# Nanobody replacements against a TonB C-terminal domain-containing protein

The target was a TonB C-terminal domain-containing protein from Pseudomonadota, possibly represented here by a single domain.

Target sequence: MTGERDPNIVTSGLSGTVTEQGITVEVHIIRLEDEPGWTLEVVNQSGTSTVWDDPFVTDDAAWATFRRTVEEEGIRAFLDQAVVIPFRR

Starting nanobody: DVQLVESGGGLVQAGGSLRLSCAASGFTVPSVRDYWGRQAPGKGREWVSDIDSDDGSTYYASSVKGRFTISRDNAKNTLYLQMNNLKPEDTALYYCVKMFEKGSIRIYVWGQGTQVTVSS

Co-folded model of the target and the binder:
């Protein structure tokens, strides 16, 4: 990495803390200033990071994906114990 | 519960050696890739080394290549970093990371880190 200049990170205002059923996660929806796609990352209280491979066209699409995951799998899907059990469908 | 616990850090003189361990417990599926990273005081996180779980290929940051060796003991479920010819610039909190994949989702589990301090 050259390191002389890093691109600025743009953070969506949709980013933030979400608490459900006593479980708190940080939702990070960000993009690099010079790139079009938004990255979705969810960080639990242990620091475990869940990252979607494919960027999202809009920050709303990233948020919708986070909400769909919570609806379908529950917010417990982001806990460390879920790492060893596949997301169910 | 899943857990990553680093050990083996400490204070060492320049030119010395340390071997870091990262003991994993509670995981019932294999990781795809294991990492060592470090964070020097007041700086961002820096990738140090990683090892592919499938073919065992190893990779190193240029600043440590030839001095550090990553390895894994699957029977003990433990990741290692052998650090030789240590320099003051290597002073940092060293942490391990296990990366898991599920479809198009990557999951990174972090250890808390072990401090390495290299005195001149």
């Amino acid at each position: 990495m050259t390191g002389e200049r890093d691109p600025n990170i743009v953070t969506s205002g949709l980013s933030g803390t979400v608490t459900e059923q006593g479980i708190t996660v940080e939702v990070h929806i960000i993009r690099l200033e010079d790139e079009p796609g938004w990255t979705l990352e969810v960080v639990n209280q242990s620091g475990t990071s869940t990252v979607w491979d494919d960027p999202f066209v809009t920050d709303d699409a990233a948020w919708a994906t986070f909400r769909r995951t919570v609806e379908e799998e529950g917010i417990r899907a982001f806990l460390d114990q879920a790492v060893v059990i596949p997301f169910r469908r | 519960d899943v857990q990553l616990v680093e050990s083996g850090g400490g204070l060492v003189q320049a030119g010395g050696s340390l071997r870091l361990s990262c003991a994993a417990s509670g995981f019932t599926v294999p990781s795809v890739r294991d990492y060592w990273g470090r964070q020097a005081p007041g700086k961002g996180r820096e990738w140090v080394s990683d090892i592919d779980s499938d073919d065992g290929s190893t990779y190193y940051a240029s600043s440590v290549k030839g001095r550090f060796t990553i390895s894994r003991d699957n029977a003990k479920n433990t990741l290692y970093l052998q650090m030789n010819n240590l320099k003051p610039e290597d002073t940092a909190l060293y942490y391990c990371v296990k990366m898991f994949e599920k479809g198009s989702i990557r999951i990174y589990v972090w250890g808390q880190g072990t401090q390495v301090t290299v005195s001149s």

The site centred on a target strand running from Gly47 to Trp52, the loop residue Asp53 after it, and a helix and loop spanning Asp80 to Ile85. The nanobody's third complementarity-determining region (CDR3) paired with the strand through backbone hydrogen bonds, while CDR1 lay against target Val83 and Val84. Numbering is sequential along each chain and follows no antibody scheme.

All structures and binding effects described here were computed and would need to be confirmed by experiment. In each round, a script made replacements in the template, the best design up to that point, and the variant was ranked against it.

## CDR3 along the target strand

Round 1 introduced p.Phe100Tyr/p.Ser104Asp into CDR3. Phe100 had rested against target Val83, and Ser104 had shared a backbone hydrogen bond with target Asp53. The variant ranked far worse and could not be placed reliably on the target. A hydroxyl beside a nonpolar valine, or a carboxylate beside Asp53, may have been unfavourable, but the two effects were not separated.

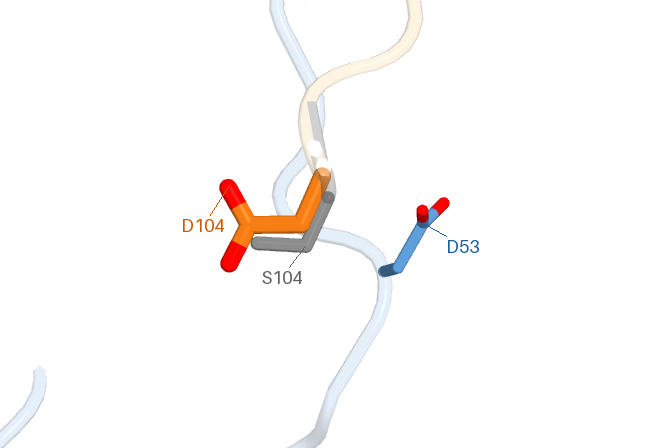
Close-up of p.Ser104Asp with target Asp53, showing the old side chain in gray, the new one in orange and the target in blue. The close-ups each come from a single predicted structure, whose polar contacts are dashed; the discussion ignores those that don't recur across predictions.

Round 2 tested p.Phe100Ile/p.Tyr108Lys, replacing the ring on target Val83 and a CDR3 tyrosine that lay across target Ser49 and Val51 while pairing with the Ser49 backbone. This combination ranked far worse. No dependable binding geometry emerged, plausibly because a smaller branched side chain and a flexible, charged one could not supply the packing of the aromatic rings.

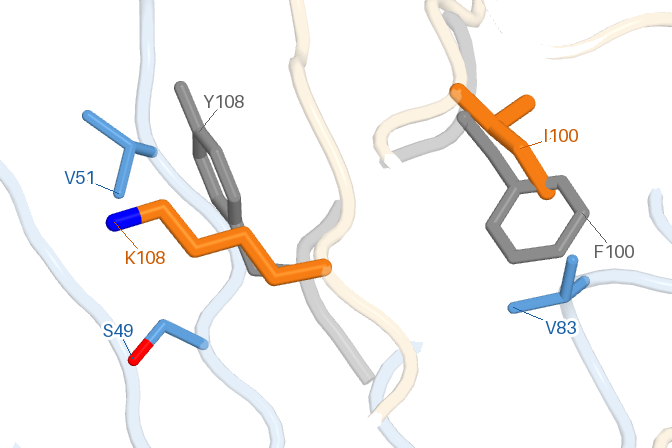
Replacements p.Phe100Ile/p.Tyr108Lys with target Ser49, Val51 and Val83.

In round 3, p.Lys102Glu/p.Ile107Leu altered two CDR3 residues. Lys102 had grazed target Arg88, and Ile107 had lightly met target Thr48, Ser49, Thr50 and Val83. The result ranked far worse, with its position on the target uncertain. Such faint contacts did not explain the size of the drop.

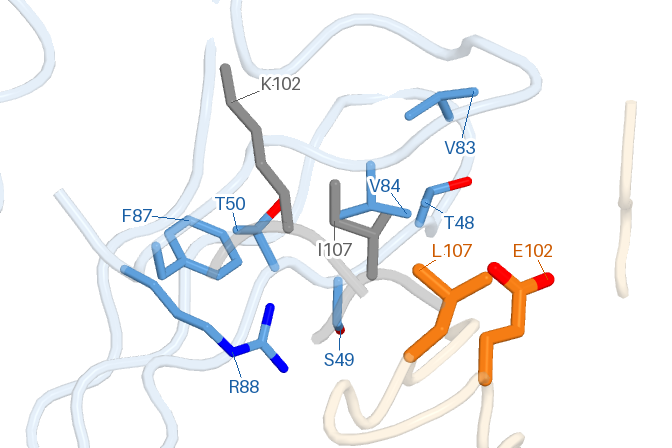
Replacements p.Lys102Glu/p.Ile107Leu with target Thr48 to Thr50, Val83 and Arg88.

Round 4 combined p.Val29Phe/p.Tyr108Ala. Val29, in CDR1, had only brushed target Val83, whereas Tyr108 had covered target Ser49 and Val51. The design ranked far worse than the template and gave no trustworthy model of the complex. Removing the ring from the strand was a likely cost, although added bulk in CDR1 could also have contributed.

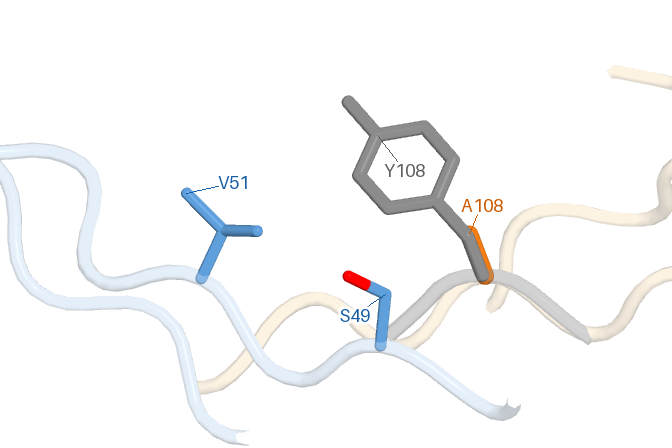
Replacement p.Tyr108Ala, superimposed on the template's pose, with target Ser49 and Val51.

Round 5 made p.Val29Trp/p.Ile107Met. Both original residues had made marginal contact with target Val83, and Ile107 also with Thr48 to Thr50. The pair ranked far worse, and its placement was unresolved. Both replacements removed β-branching, which tends to favour an extended backbone, so a change in loop shape was one possible cause.

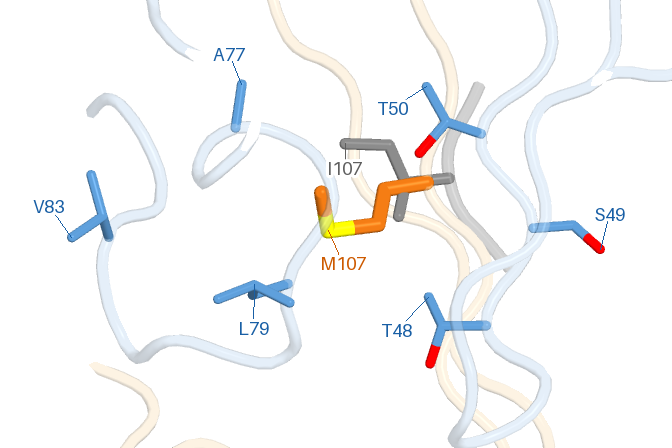
Replacement p.Ile107Met with target Thr48 to Thr50, Ala77, Leu79 and Val83.

## Around target Ser49, Val51 and Asp53

Round 6 applied p.Glu101Arg/p.Tyr108Phe. Glu101, in CDR3, had made no persistent contact, while Tyr108 had lain on target Ser49 and Val51. This variant ranked better and became the template. Arg101 formed a salt bridge with target Asp53, and Phe108 preserved the tyrosine's packing and backbone hydrogen bond, suggesting that the hydroxyl was dispensable. Exchanging a negative charge for a positive one near Asp53 probably helped, though neither replacement was tested alone.

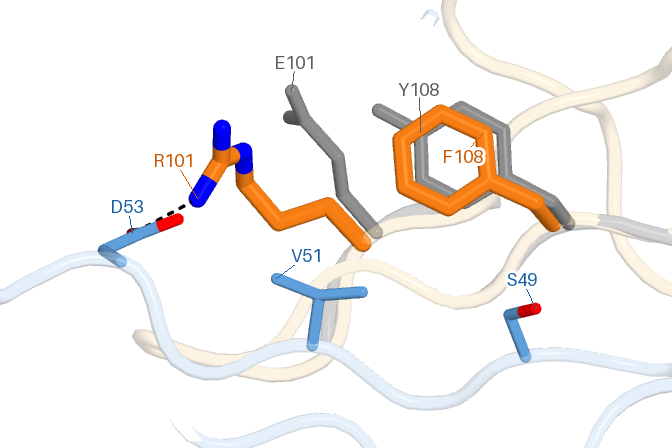
Replacements p.Glu101Arg/p.Tyr108Phe with target Ser49, Val51 and Asp53.

In round 7, p.Arg101Lys/p.Ile107Pro replaced the arginine paired with target Asp53 and the isoleucine skimming the target strand and Val83. The design ranked far worse and lacked a reliable pose. Proline restricts the backbone and may have distorted the pairing made by binder residues 106 and 108 on either side. Lysine kept the charge, but perhaps not the reach, of arginine.

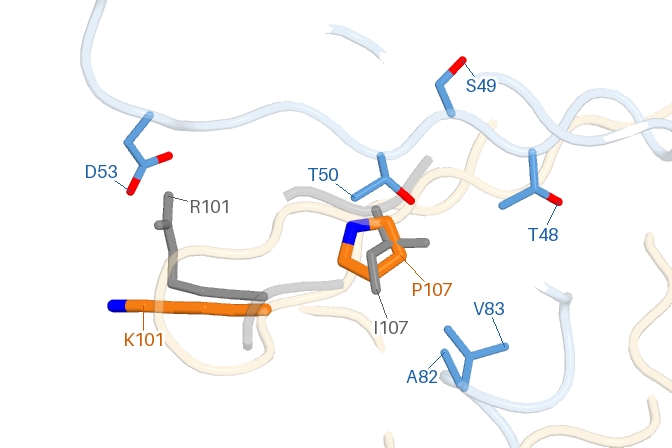
Replacements p.Arg101Lys/p.Ile107Pro, overlaid on the template's pose, with target Thr48 to Thr50, Asp53 and Val83.

Round 8 examined p.Lys102Ala/p.Arg106Trp. In the current template, Lys102 formed a salt bridge with target Glu73 and leaned on Phe87. Binder Arg106 formed a salt bridge with target Asp53 and paired with the Val51 backbone. The variant ranked far worse. Ala102 had no lasting contact, while Trp106 kept the backbone bond and met Asp53 through packing and a hydrogen bond. The nanobody shifted, bringing Arg101 against target Asp53 but losing the packing of Thr28 on target Val84 and of Ser104 on Asp53. Neutral contacts apparently did not compensate for the lost charge pairs.

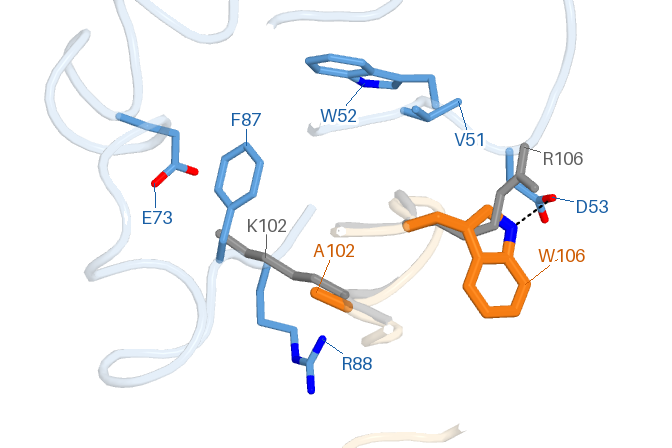
Replacements p.Lys102Ala/p.Arg106Trp with target Val51, Asp53, Glu73 and Phe87.

Round 9 brought p.Arg101Asp/p.Phe108His to the residues that had bridged to target Asp53 and covered Ser49 and Val51. It ranked far worse. Asp101 placed a negative charge close to Asp53, making repulsion a likely contributor. His108 kept the backbone bond and Val51 contact, but its packing on Ser49 gave way to a hydrogen bond. Elsewhere, binder Ile105 and Arg106 gained packing on target Thr50 and Asp53, respectively, while binder Thr28 lost its hydrogen bond to Val84 and Ser104 its packing on Asp53.

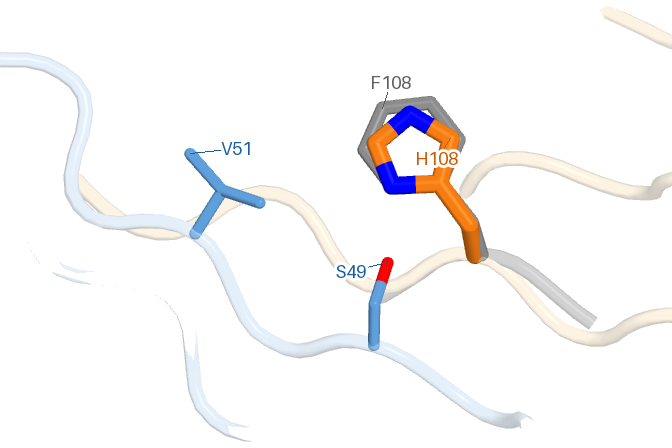
Replacement p.Phe108His with target Ser49 and Val51.

Round 10 tested p.Ile105Leu/p.Phe108Val in CDR3, where Ile105 had sat against target Trp52 and Phe108 against target Ser49 and Val51. Relative to the template, the variant ranked far worse, and no convincing complex was predicted. Valine may have been too short to cover the strand as the ring had, while the effect of leucine remained unknown.

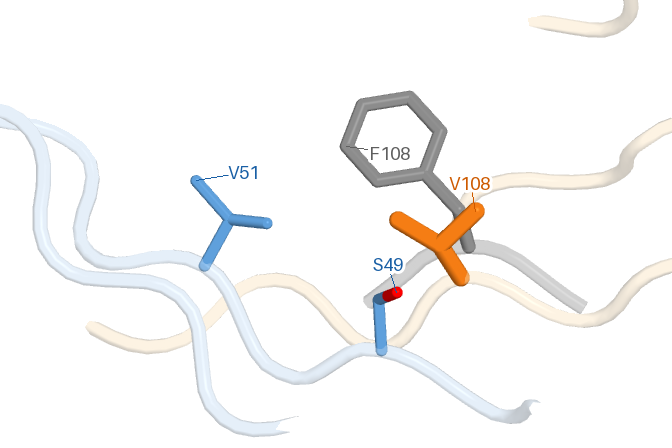
Replacement p.Phe108Val with target Ser49 and Val51.

The replacements in round 11 were p.Val29Ile/p.Arg106Tyr. Val29 had just reached target Val83, and Arg106 had engaged the target's Val51 backbone and Asp53 carboxylate. This design ranked far worse, with no well-defined pose. Tyrosine could not preserve the salt bridge, which offered a plausible explanation without excluding a cost from the CDR1 change.

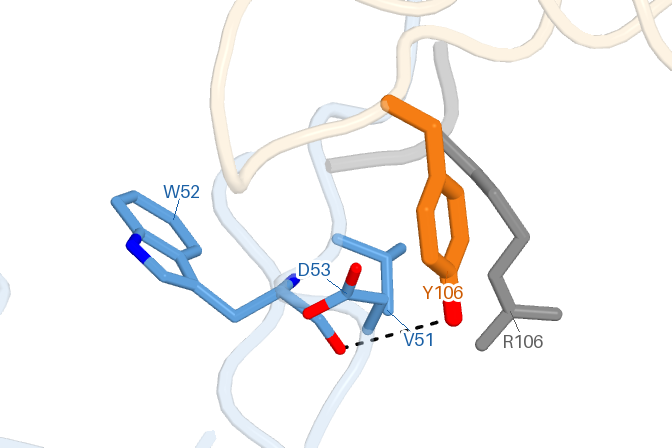
Replacement p.Arg106Tyr with target Val51, Trp52 and Asp53.

Round 12 changed adjacent residues through p.Ile105Leu/p.Arg106Pro. The isoleucine had contacted target Trp52, and the arginine target Val51 and Asp53. The variant ranked far worse and could not be positioned with confidence. Proline lacks both a positive charge and a backbone amide hydrogen, so it probably compromised strand pairing as well as the salt bridge.

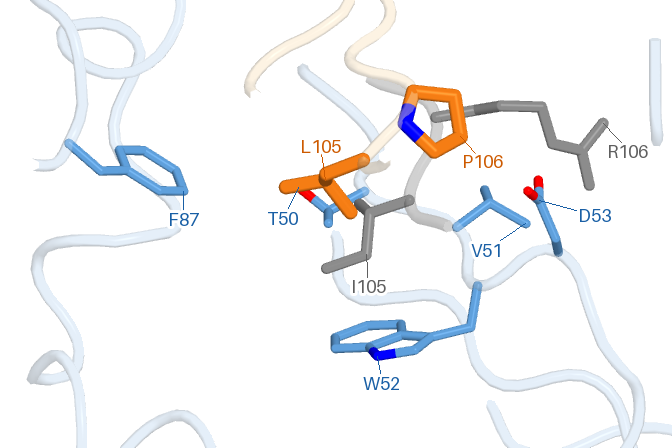
Replacements p.Ile105Leu/p.Arg106Pro, superimposed on the template's pose, with target Thr50 to Asp53 and Phe87.

In round 13, p.Arg101Lys/p.Val109Arg replaced a salt-bridge partner of target Asp53 and a CDR3 valine that had grazed target Thr48. The outcome was a far worse ranking and an uncertain pose. Lysine may have substituted poorly for arginine's broad guanidinium group, but, as in round 7, the accompanying replacement could equally have been responsible.

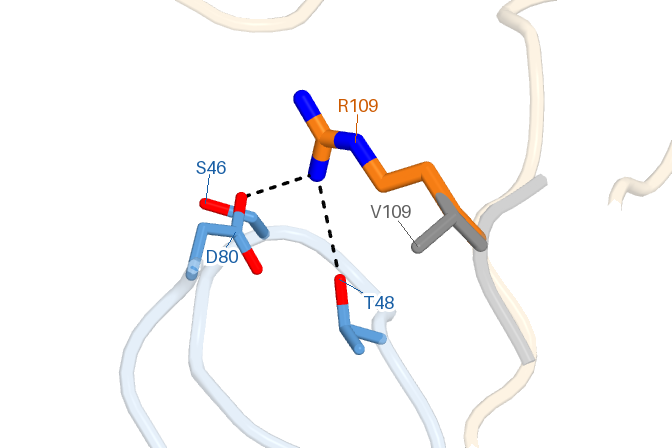
Replacement p.Val109Arg with target Ser46, Thr48 and Asp80.

Round 14 introduced p.Tyr35Ala/p.Phe108Arg. Tyr35, in CDR1, had no regular contact with the target, and Phe108 had rested on target Ser49 and Val51. The pair ranked far worse. Ala35 also stayed out of steady contact, and Arg108 retained the backbone bond to Ser49 but lost the packing. This fitted a preference for a nonpolar ring at position 108, although removing Tyr35 might have disturbed the nanobody's own structure.

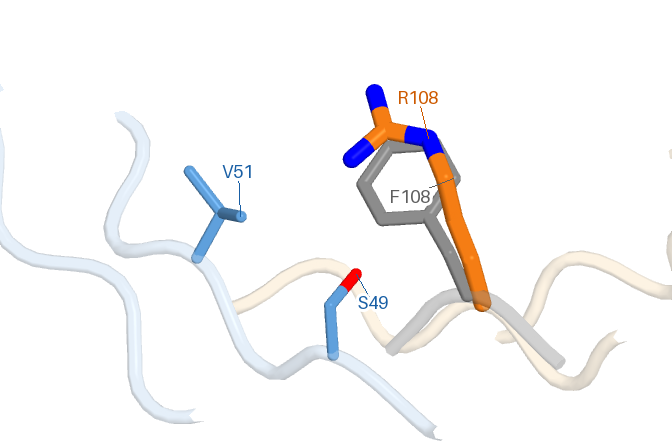
Replacement p.Phe108Arg with target Ser49 and Val51.

## The surfaces at target Trp52 and Val83

Round 15 made p.Ser53Asn/p.Ile105Arg. Binder Ser53, in CDR2, had no sustained target contact, while Ile105 had lain against target Trp52. The design ranked better, and both replacements were carried into the template. Arg105 packed along target Thr50 and Trp52 and formed a salt bridge with Glu73, whereas binder Asn53 remained disengaged. Binder Ser104 and Phe108 lost their packing on target Asp53 and Ser49, respectively. Arginine plausibly suited this spot because its long chain could cover the strand while its charged tip reached the helix, though its contribution was not isolated.

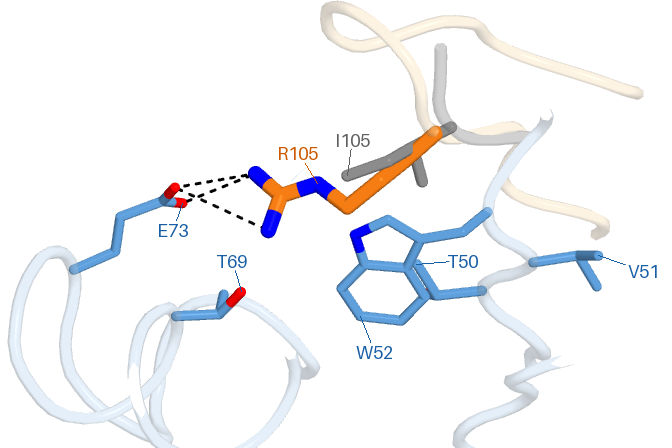
Replacement p.Ile105Arg with target Thr50 to Trp52, Thr69 and Glu73.

Round 16 tried p.Val29Trp/p.Arg105Leu. Val29 now sat against target Val83, and Arg105 engaged target Thr50, Trp52 and Glu73. The variant ranked worse. Leu105 kept the packing without the salt bridge, and Trp29 only skimmed target Val83 and Val84. Binder Phe27 also lost its packing on Val83, and Lys102 its bridge to Glu73. Weaker charge pairing and a looser CDR1 fit may both have mattered, despite Phe108 regaining target Ser49.

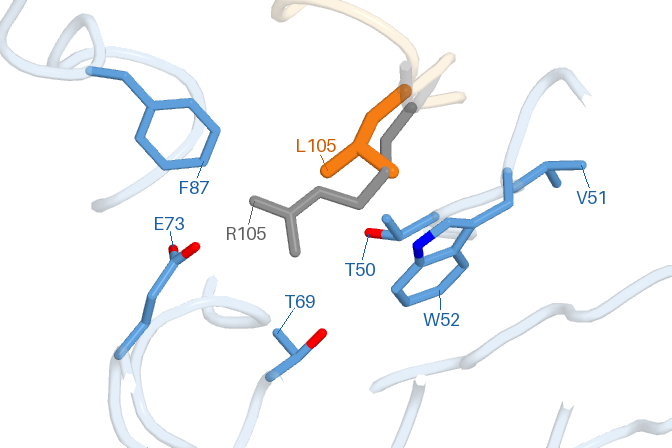
Replacement p.Arg105Leu with target Thr50 to Trp52, Glu73 and Phe87.

Round 17 combined p.Thr28Val/p.Arg105Asn. Thr28, in CDR1, had rested on target Val84, and Arg105 had spanned target Thr50, Trp52 and Glu73. This design ranked far worse. Both new residues preserved the packing, but neutral Asn105 made no salt bridge. The same changes at binder Phe27, Lys102 and Phe108 appeared as in round 16, again suggesting that packing at position 105 did not replace charge pairing with target Glu73.

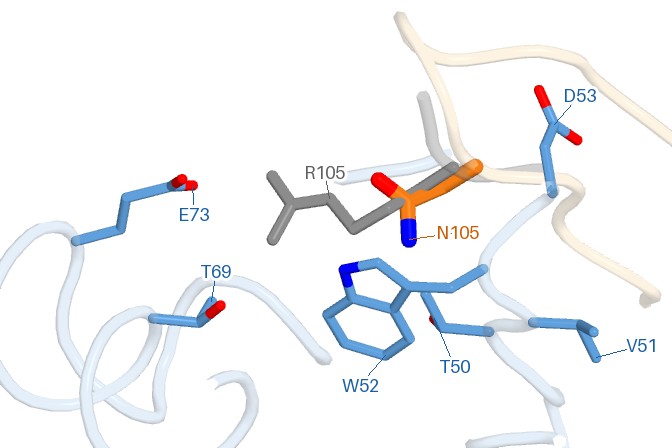
Replacement p.Arg105Asn with target Thr50 to Asp53, Thr69 and Glu73.

In round 18, p.Phe100Ile/p.Arg106Phe replaced the ring on target Val83 and the arginine bonded to target Val51 and Asp53. The result ranked far worse. Ile100 made no steady contact, and Phe106 kept the backbone bond but merely lay against Asp53. Binder Val2 gained packing on target Val84, while Phe27 lost its packing on Val83 and Lys102 its bridge to Glu73. Losses at both the nonpolar patch and the acidic residues probably contributed.

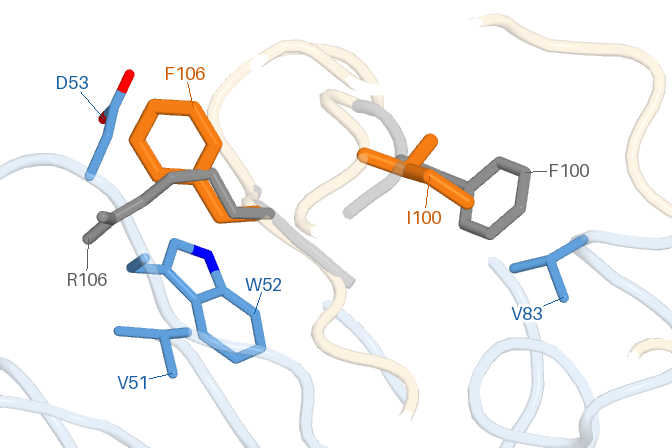
Replacements p.Phe100Ile/p.Arg106Phe with target Val51 to Asp53 and Val83.

## The whole interface

The best design came from round 15. It carried p.Ser53Asn/p.Glu101Arg/p.Ile105Arg/p.Tyr108Phe, ranked far better than the starting nanobody and had a confidently predicted interface.

Final sequence: DVQLVESGGGLVQAGGSLRLSCAASGFTVPSVRDYWGRQAPGKGREWVSDIDNDDGSTYYASSVKGRFTISRDNAKNTLYLQMNNLKPEDTALYYCVKMFRKGSRRIFVWGQGTQVTVSS

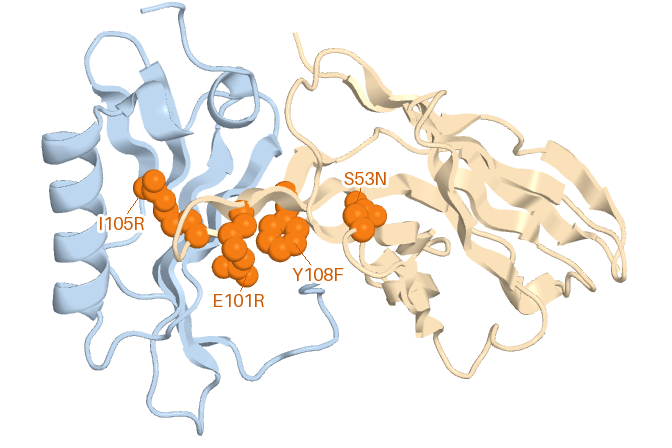
The final complex, with the target in pale blue, the binder in pale orange and side chains that differ from the start as orange spheres.

The predictions favoured a CDR3 that paired with the target backbone, with binder positions 104, 106 and 108 hydrogen-bonded to target Asp53, Val51 and Ser49. Around this pairing they favoured long, positive side chains: Arg101 and Arg106 toward target Asp53, and Lys102 and Arg105 toward target Glu73, with Arg105 also covering Thr50 and Trp52. Packing completed the modelled interface. Binder Phe108 supplied a nonpolar ring over target Val51, while binder Phe27, Val29, Phe100 and Ile107 surrounded target Val83. Binder Thr28 and Val2 rested on target Val84 and Asp80.

The predictions disfavoured acidic residues near target Asp53, proline within the paired segment, neutral substitutes for the salt-bridging residues, and small or polar substitutes for the ring at position 108. No variant that enlarged binder Val29 or replaced Phe100 or Ile107 ranked better. Because every round changed two positions, these preferences remained inferences from paired replacements.